The target is an archaeal polymerase nucleotidyl transferase domain-containing protein, possibly a single domain of it.

Target sequence: MKPEDKIYRSYFESKKNSLYFNQIKELSKLSDSSLTNTLNKLLKDNIVTQEKTKSNTFYKLKDKKIFALKFSEIAIQTFNNLNIGVRAPLRNFLRNIPKEIYTIVLFGSTSKKEEQKGSDIDILIISNKKADLTANKKEAEITSKHPLSLFQATIEQFIQNKDDVIIQSRKIGFPIYKEQNFYEVILDEY

Starting minibinder sequence: MSEEEKWVEEQAKIAVKAIKSGDKSKALLALNTILNEAELSDEAKEVLEEAIEVLEKSSVKSKKAKKYRKEIKKLLKSYNKRED

This is the structural model for those sequences.
Amino acid sequence: MKPEDKIYRSYFESKKNSLYFNQIKELSKLSDSSLTNTLNKLLKDNIVTQEKTKSNTFYKLKDKKIFALKFSEIAIQTFNNLNIGVRAPLRNFLRNIPKEIYTIVLFGSTSKKEEQKGSDIDILIISNKKADLTANKKEAEITSKHPLSLFQATIEQFIQNKDDVIIQSRKIGFPIYKEQNFYEVILDEY
Amino acid sequence: MSEEEKWVEEQAKIAVKAIKSGDKSKALLALNTILNEAELSDEAKEVLEEAIEVLEKSSVKSKKAKKYRKEIKKLLKSYNKRED
């Protein structure tokens, strides 16, 4: 993994738009010299900016397009690292998703690889038109010992972030379909 | 046995049972899912690909389909036991 990818992952995992040097060092596990050199590269390329306070220098996310791309790549990697009993049914679920669906978010215990026997696979589907995903769910459950629990919400409801399911999905979940659309919403709020 | 090896064995059982009951679509789904998701030897991949091709082109009750039913069960169990 390249040093810069470890820095992008630090923001992905912390869910913060601003981190100080020692936070990034702790999350990225980079040496002081590697971290300094890599942060200087990201500063030069206007990917991050420095913000100074009385006692700390913070490195704030600046290039939202690059971060959306990198977070989407990390989300795909996170999906591929799920336990096979969760990943395989989800890939089958996603095969024939209607194009009008804006994004799909995996959340709950399966998103953290903390599922137990009988745990649901919790999925939030974001679209302005209500989608009938019964066939997708049925096909996915053929290869799964975990029931799929589908929640649907509109784009506006997702942006408003008032519903308990949406709050949880944004706090602990990650996108598994049209990942950049998810990060467009998240990073717009940074 | 690893969680992946247990999962592969379970999908192989689903496929074999589907072939026996004449459920072609369920058999193909289970086999393709194994092929797409599990780490397999080149030998195991070839057997699964051949089985899929036979099932797509033939009746699930044909001699060819019955032969591959037995080979799927045998190979996947042997694959699980012969891994490092």
């Amino acid at each position: 993994m390249k040093p810069e990818d470890k820095i992008y992952r630090s923001y992905f995992e912390s869910k913060k738009n601003s981190l100080y040097f020692n936070q990034i060092k702790e999350l990225s596990k980079l040496s002081d010299s590697s971290l300094t050199n890599t942060l200087n590269k990201l500063l030069k390329d206007n990917i991050v900016t420095q913000e100074k306070t009385k006692s700390n220098t913070f490195y704030k996310l600046k290039d939202k397009k690059i971060f959306a791309l990198k977070f989407s790549e990390i989300a795909i990697q996170t999906f591929n690292n799920l336990n096979i009993g969760v990943r395989a049914p989800l890939r089958n679920f996603l095969r024939n998703i209607p194009k009008e669906i804006y994004t799909i978010v995996l959340f709950g215990s399966t998103s953290k690889k903390e599922e137990q026997k009988g745990s649901d696979i919790d999925i939030l589907i974001i679209s302005n038109k209500k989608a009938d995903l019964t066939a997708n769910k049925k096909e996915a459950e053929i290869t799964s010992k975990h029931p799929l629990s589908l929640f649907q919400a509109t784009i506006e409801q997702f942006i408003q972030n008032k519903d308990d399911v949406i709050i949880q999905s944004r706090k602990i979940g990650f996108p598994i379909y049209k990942e950049q659309n998810f990060y467009e919403v998240i990073l717009d709020e940074y | 046995m690893s969680e992946e090896e247990k999962w592969v064995e379970e999908q192989a059982k689903i496929a074999v049972k589907a072939i026996k009951s004449g459920d072609k679509s369920k058999a193909l789904l289970a086999l393709n899912t194994i092929l797409n998701e599990a780490e397999l030897s080149d030998e195991a991949k070839e057997v699964l690909e051949e089985a899929i091709e036979v099932l797509e082109k033939s009746s699930v009750k044909s001699k060819k389909a019955k032969k591959y039913r037995k080979e799927i069960k045998k190979l996947l169990k042997s694959y699980n036991k012969r891994e490092d």

All structures and binding effects reported here are computed, and none has been measured.

## Round 1: E37R

Checked in silico, E37R looks like a large downgrade from the starting design, which remains the current lead. E37, in the binder's second helix, forms salt bridges with target R87 and R91, hydrogen-bonds to R87 through its backbone, and rests against target I84, A88 and R91. With arginine here, the binder cannot be placed reliably. The likely cause is that a positive charge now faces two target arginines.

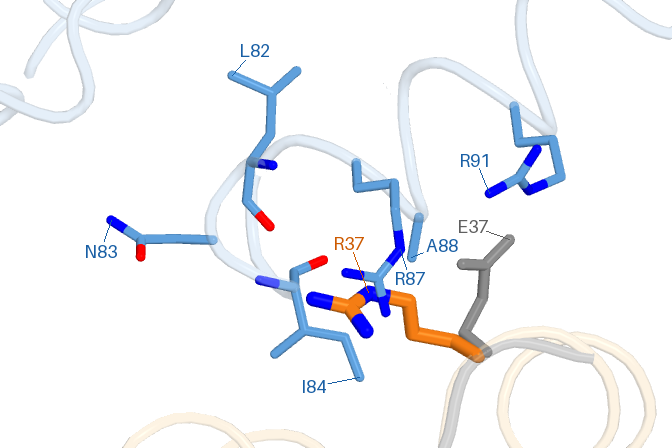
E37R laid onto the earlier pose near target I84, R87, A88 and R91, with the old side chain gray, the new one orange and target residues blue. Each close-up shows one of several predicted models, with close polar atoms joined by dashes; a bond that most other predictions lack is treated as absent in the text.

## Round 2: E37D

E37D likely disfavors complex formation relative to the current lead. Aspartate keeps both salt bridges and the backbone hydrogen bond, but loses the packing against target R91. Charge alone therefore seems insufficient, and glutamate's extra methylene may give a better reach.

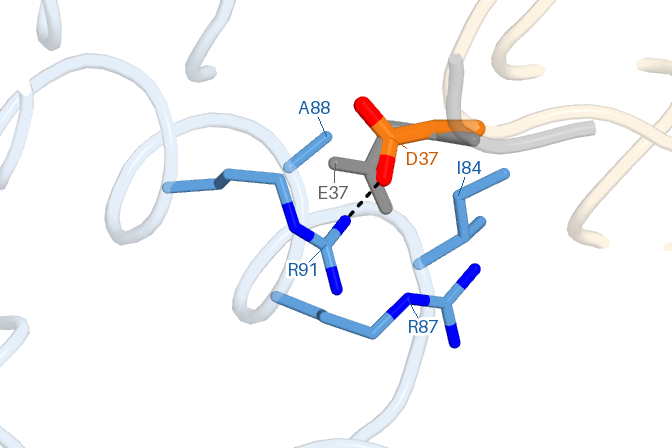
E37D with target I84, R87, A88 and R91.

## Round 3: L29F

Against the target, the L29F form is predicted to perform worse than the current lead. L29, in the binder's second helix, lies against target E139 and I142. Phenylalanine keeps both contacts and adds target N92 and T143, so lost contacts do not explain the result. The rigid ring may fit less comfortably than leucine.

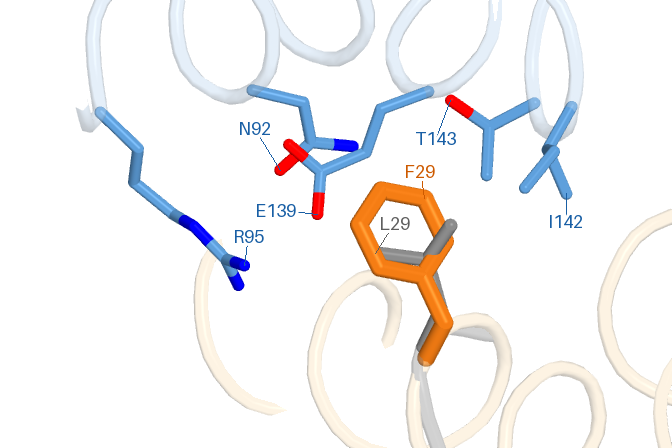
L29F with target N92, E139, I142 and T143.

## Round 4: N36R

Once N36R is made, the binder is expected to grip the target more tightly, and this variant becomes the current lead. N36, in the second helix, has no persistent contact with the target. Arginine reaches across to hydrogen-bond with target N92 and the backbone of A88, and lies along R91. These gains apparently outweigh both the nearby positive charge of R91 and the loss of binder E37's packing against it.

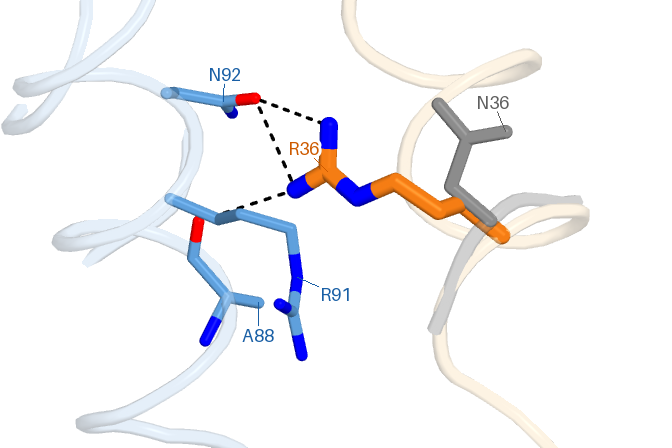
N36R with target A88, R91 and N92.

## Round 5: E37Y

E37Y pushes predicted binding sharply downward from the current lead. Tyrosine contacts target A88, R91 and N92 and hydrogen-bonds to N92, but gives up both salt bridges, the backbone bond to R87 and the I84 contact. Elsewhere, binder W7 and R36 lose hydrogen bonds to the target backbone, while binder Q11 gains one. A neutral ring seems a poor substitute for the carboxylate, and its bulk may shift the interface.

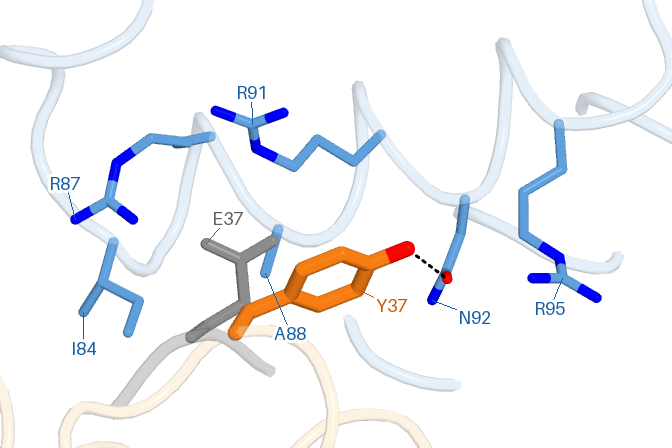
E37Y with target I84, R87, A88, R91 and N92.

## Round 6: W7V, T33L and E37K

In silico, W7V, T33L and E37K together look like a large downgrade, with no dependable binding mode. In the current lead, binder W7 on the first helix covers target I84 and A88 and hydrogen-bonds to the T143 backbone. Binder T33 on the second helix hydrogen-bonds to target N92 and touches T143. Valine and leucine side chains cannot make these bonds. The charge reversal at 37 could be enough by analogy with round 1, but no mutation is isolated.

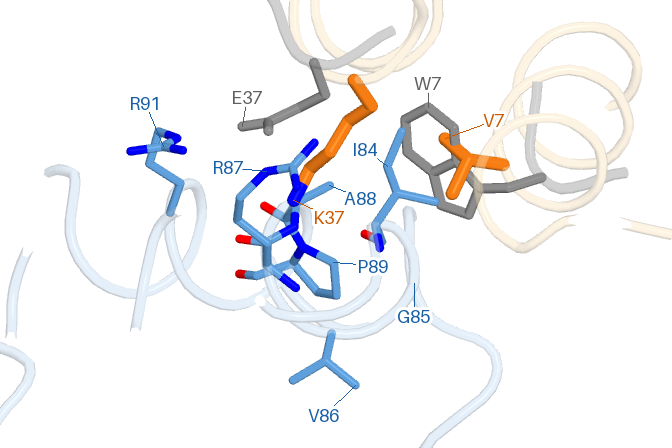
E37K and W7V laid onto the earlier pose near target I84, R87, A88 and R91.

## Round 7: E4S

E4S likely makes complex formation less favorable than in the current lead. E4, early in the binder's first helix, leans on target I84, whereas serine only grazes it. With no salt bridge involved, the useful feature is probably glutamate's length, which lets its methylenes meet a hydrophobic surface.

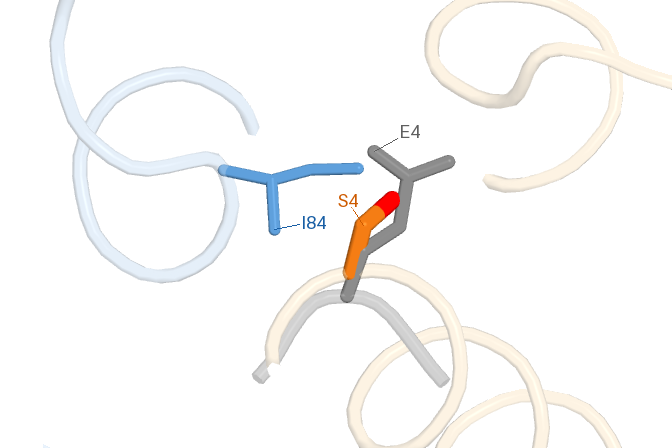
E4S with target I84.

## Round 8: R36M

The R36M form is modelled to perform worse against the target than the current lead. Methionine loses the hydrogen bonds to target A88 and N92 and only brushes R91. Binder E37 regains its packing against R91 and the like-charge pairing disappears, but neither seems to compensate. This suggests that arginine's polar tip matters as well as its length.

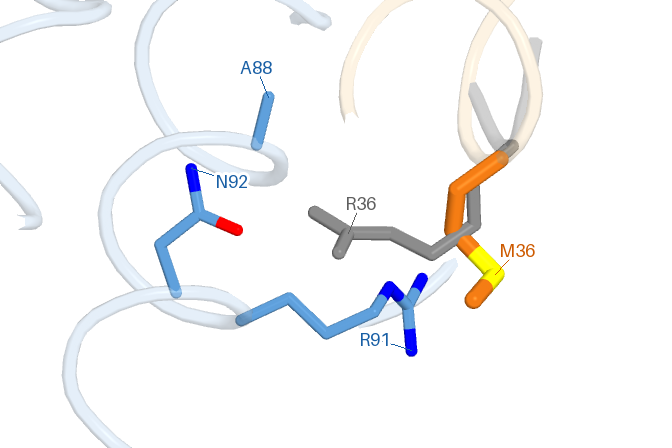
R36M with target A88, R91 and N92.

## Round 9: W7F, L29M and E37T

Once W7F, L29M and E37T are made, the predicted grip is far looser than the current lead's, and no credible complex emerges. Phenylalanine lacks the ring NH that tryptophan can offer the target backbone, and methionine changes the shape presented to target E139 and I142. Threonine cannot form salt bridges with target R87 and R91. That loss is a plausible cause, although the three effects cannot be separated.

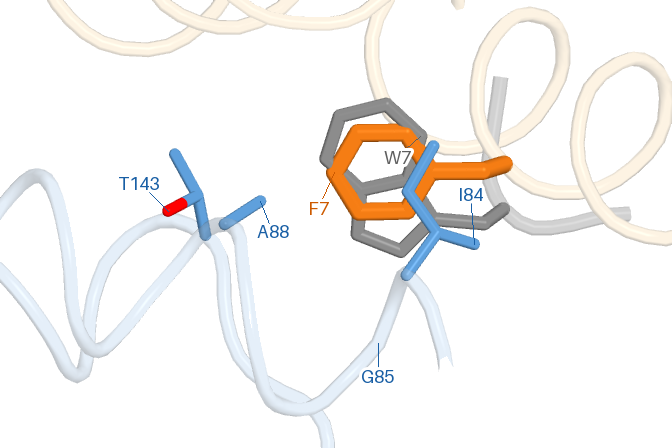
W7F with target I84, G85, A88 and T143.

## Round 10: E37R with R36 present

E37R, now made in the lead that carries R36, drives predicted binding far downward. As in round 1, the binder finds no reliable position. Two adjacent binder arginines would face target R87 and R91 without the glutamate that bridges them. Positive charge thus appears acceptable at binder position 36 but not at 37.

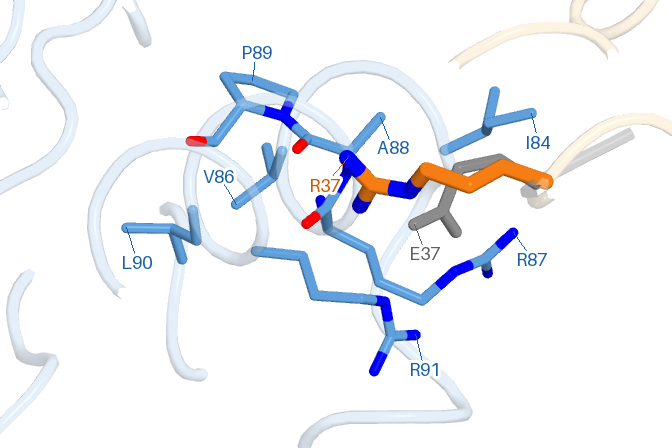
E37R laid onto the earlier pose near target I84, R87, A88 and R91.

## Round 11: R36D

Checked in silico, R36D looks like a downgrade from the current lead. An acid might seem suited to nearby target R91, but aspartate makes no lasting contact and both of arginine's hydrogen bonds go. Binder E37 again recovers its packing against R91. Like the original asparagine, aspartate is probably too short to reach.

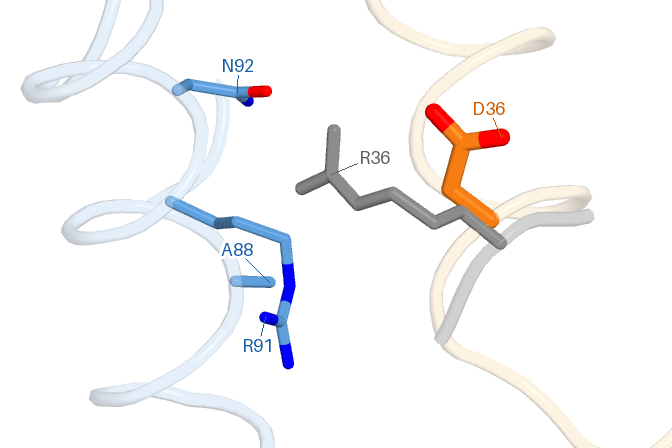
R36D with target A88, R91 and N92.

## Round 12: Q11N

Q11N likely favors complex formation, and the variant becomes the current lead, retaining R36. Glutamine and asparagine at this site in the binder's first helix both rest against target T143, so the contacts do not account for the gain. The shorter amide may simply fit the space better.

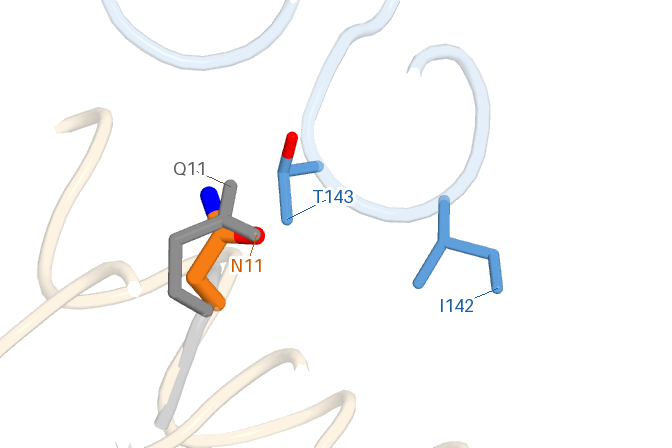
Q11N with target I142 and T143.

## Round 13: E3Q, T33Y and R36M

The form carrying E3Q, T33Y and R36M is predicted to perform far worse than the current lead, and its placement on the target is unresolved. Binder E3 only skims target I84, whereas binder T33 and R36 both hydrogen-bond to target N92. R36M alone is unfavorable in round 8 but still yields a complex. Crowding by tyrosine may add to the damage, though this is not tested separately.

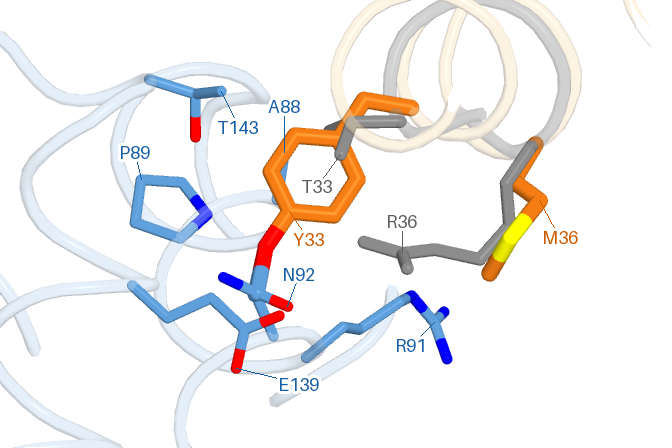
T33Y and R36M with target A88, R91, N92 and T143.

## Round 14: E4N

With E4N, the binder is expected to hold the target more loosely than the current lead does. Asparagine, like serine, keeps only a marginal contact with target I84. Both results fit a preference for a longer side chain, although both mutations also remove a negative charge.

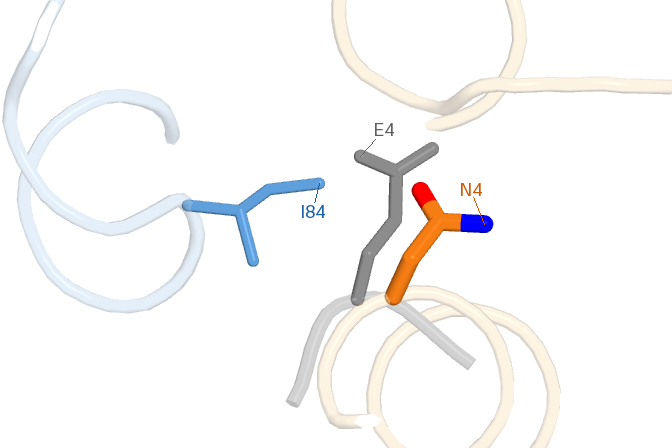
E4N with target I84.

## Round 15: E10K, N11E and E37M

Together, E10K, N11E and E37M push predicted binding steeply downward, leaving no trustworthy model of the complex. Binder E10, on the first helix, forms a salt bridge with target K145, which lysine would be expected to repel. N11E puts a charge beside target T143, and E37M removes the partner of target R87 and R91. Any of these could contribute, and the current lead is unchanged.

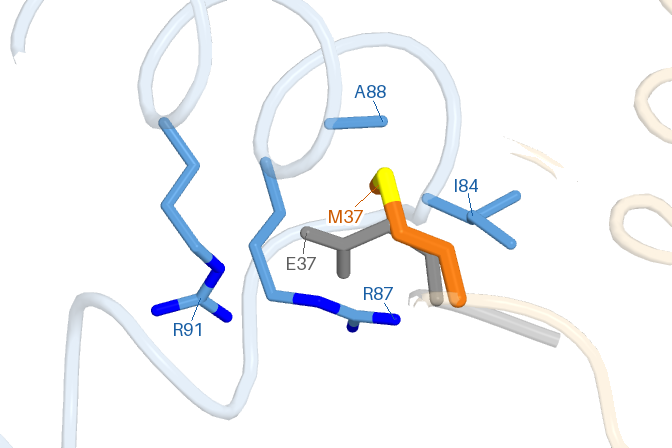
E37M laid onto the earlier pose near target I84, R87, A88 and R91.

## Round 16: A30I, I52V and S58N

In silico, A30I, I52V and S58N together look like an upgrade, and all three pass into the current lead. Alanine 30, in the binder's second helix, makes no regular target contact, while isoleucine reaches target I142. Binder positions 52, in the third helix, and 58, in a loop, stay off the interface before and after. The new hydrophobic contact is the simplest explanation, but no variant isolates it.

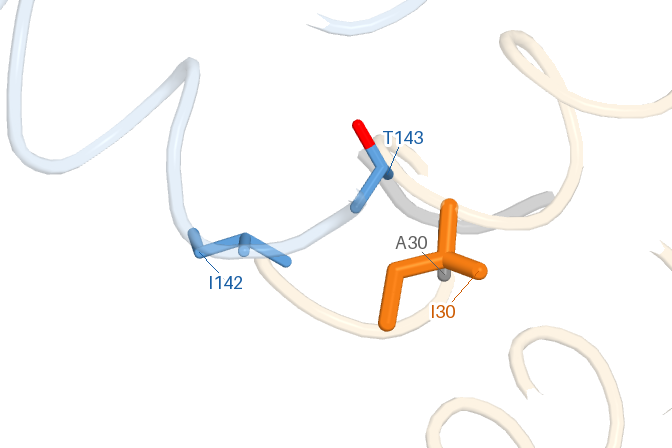
A30I with target I142 and T143.

## Round 17: E3Q, I14V and D23N

E3Q, I14V and D23N likely leave complex formation about unaffected, so the current lead stands. Binder position 3 and loop position 23 make no sustained target contact with either side chain. I14V, in the first helix, removes only a faint contact with target I142. These sites appear peripheral enough to tolerate conservative changes.

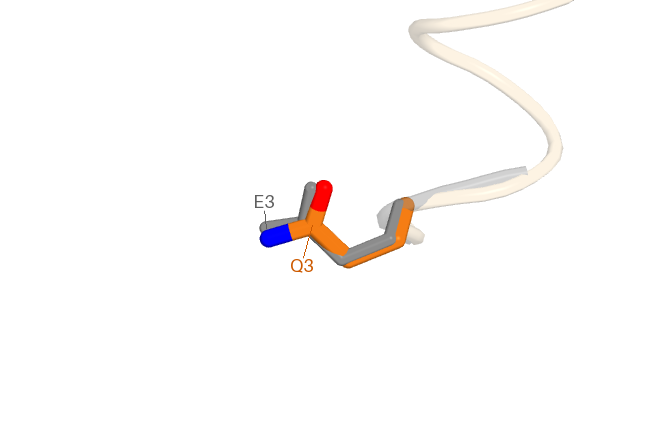
E3Q, with no target residue close enough to be drawn.

## Round 18: E3Q, E4N and D23N

The form with E3Q, E4N and D23N is predicted to perform on a par with the current lead and does not replace it. Binder Q3 now meets target N83, while binder N4 loosens the I84 contact and binder N23 stays clear. Binder W7 also loses its hydrogen bond to the target T143 backbone. Since E4N alone is unfavorable in round 14, the N83 contact may compensate, although the lead has also changed since then.

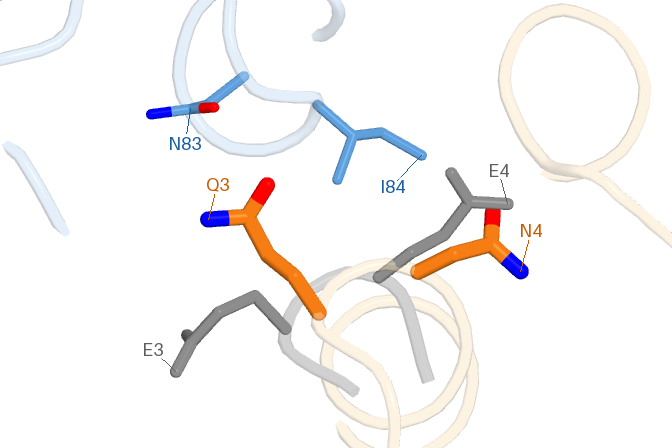
E3Q and E4N with target N83 and I84.

## Final design and target preferences

The best design is the round 16 variant, which carries Q11N, A30I, N36R, I52V and S58N. It has a confidently modelled interface and is predicted to bind far better than the starting design.

Final sequence: MSEEEKWVEENAKIAVKAIKSGDKSKALLILNTILREAELSDEAKEVLEEAVEVLEKNSVKSKKAKKYRKEIKKLLKSYNKRED

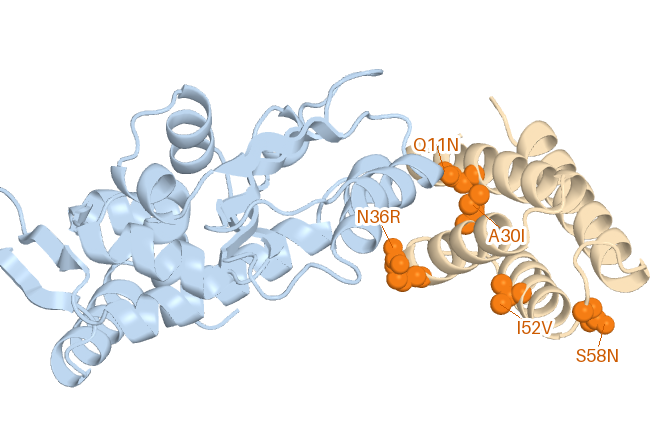
The whole final complex, with the target pale blue, the binder pale orange and side chains that differ from the start as orange spheres.

The predictions most strongly favor glutamate at binder position 37, paired with target R87 and R91. Aspartate is worse, and every variant without an acid there is far worse. Position 36 favors arginine, which can hydrogen-bond to target N92 and the A88 backbone.

Around this polar core, the models favor aliphatic L29 and, less certainly, I30 against target I142, a compact N11 against T143, and the longer E4 against I84. Binder W7 on target I84 and A88, T33 on N92, and E10 on K145 also carry contacts, but are changed only in combination, so their individual value is unresolved.

The predictions argue against positive or neutral residues at binder position 37, methionine or short side chains at 36, phenylalanine at 29, and shortening position 4 on its own.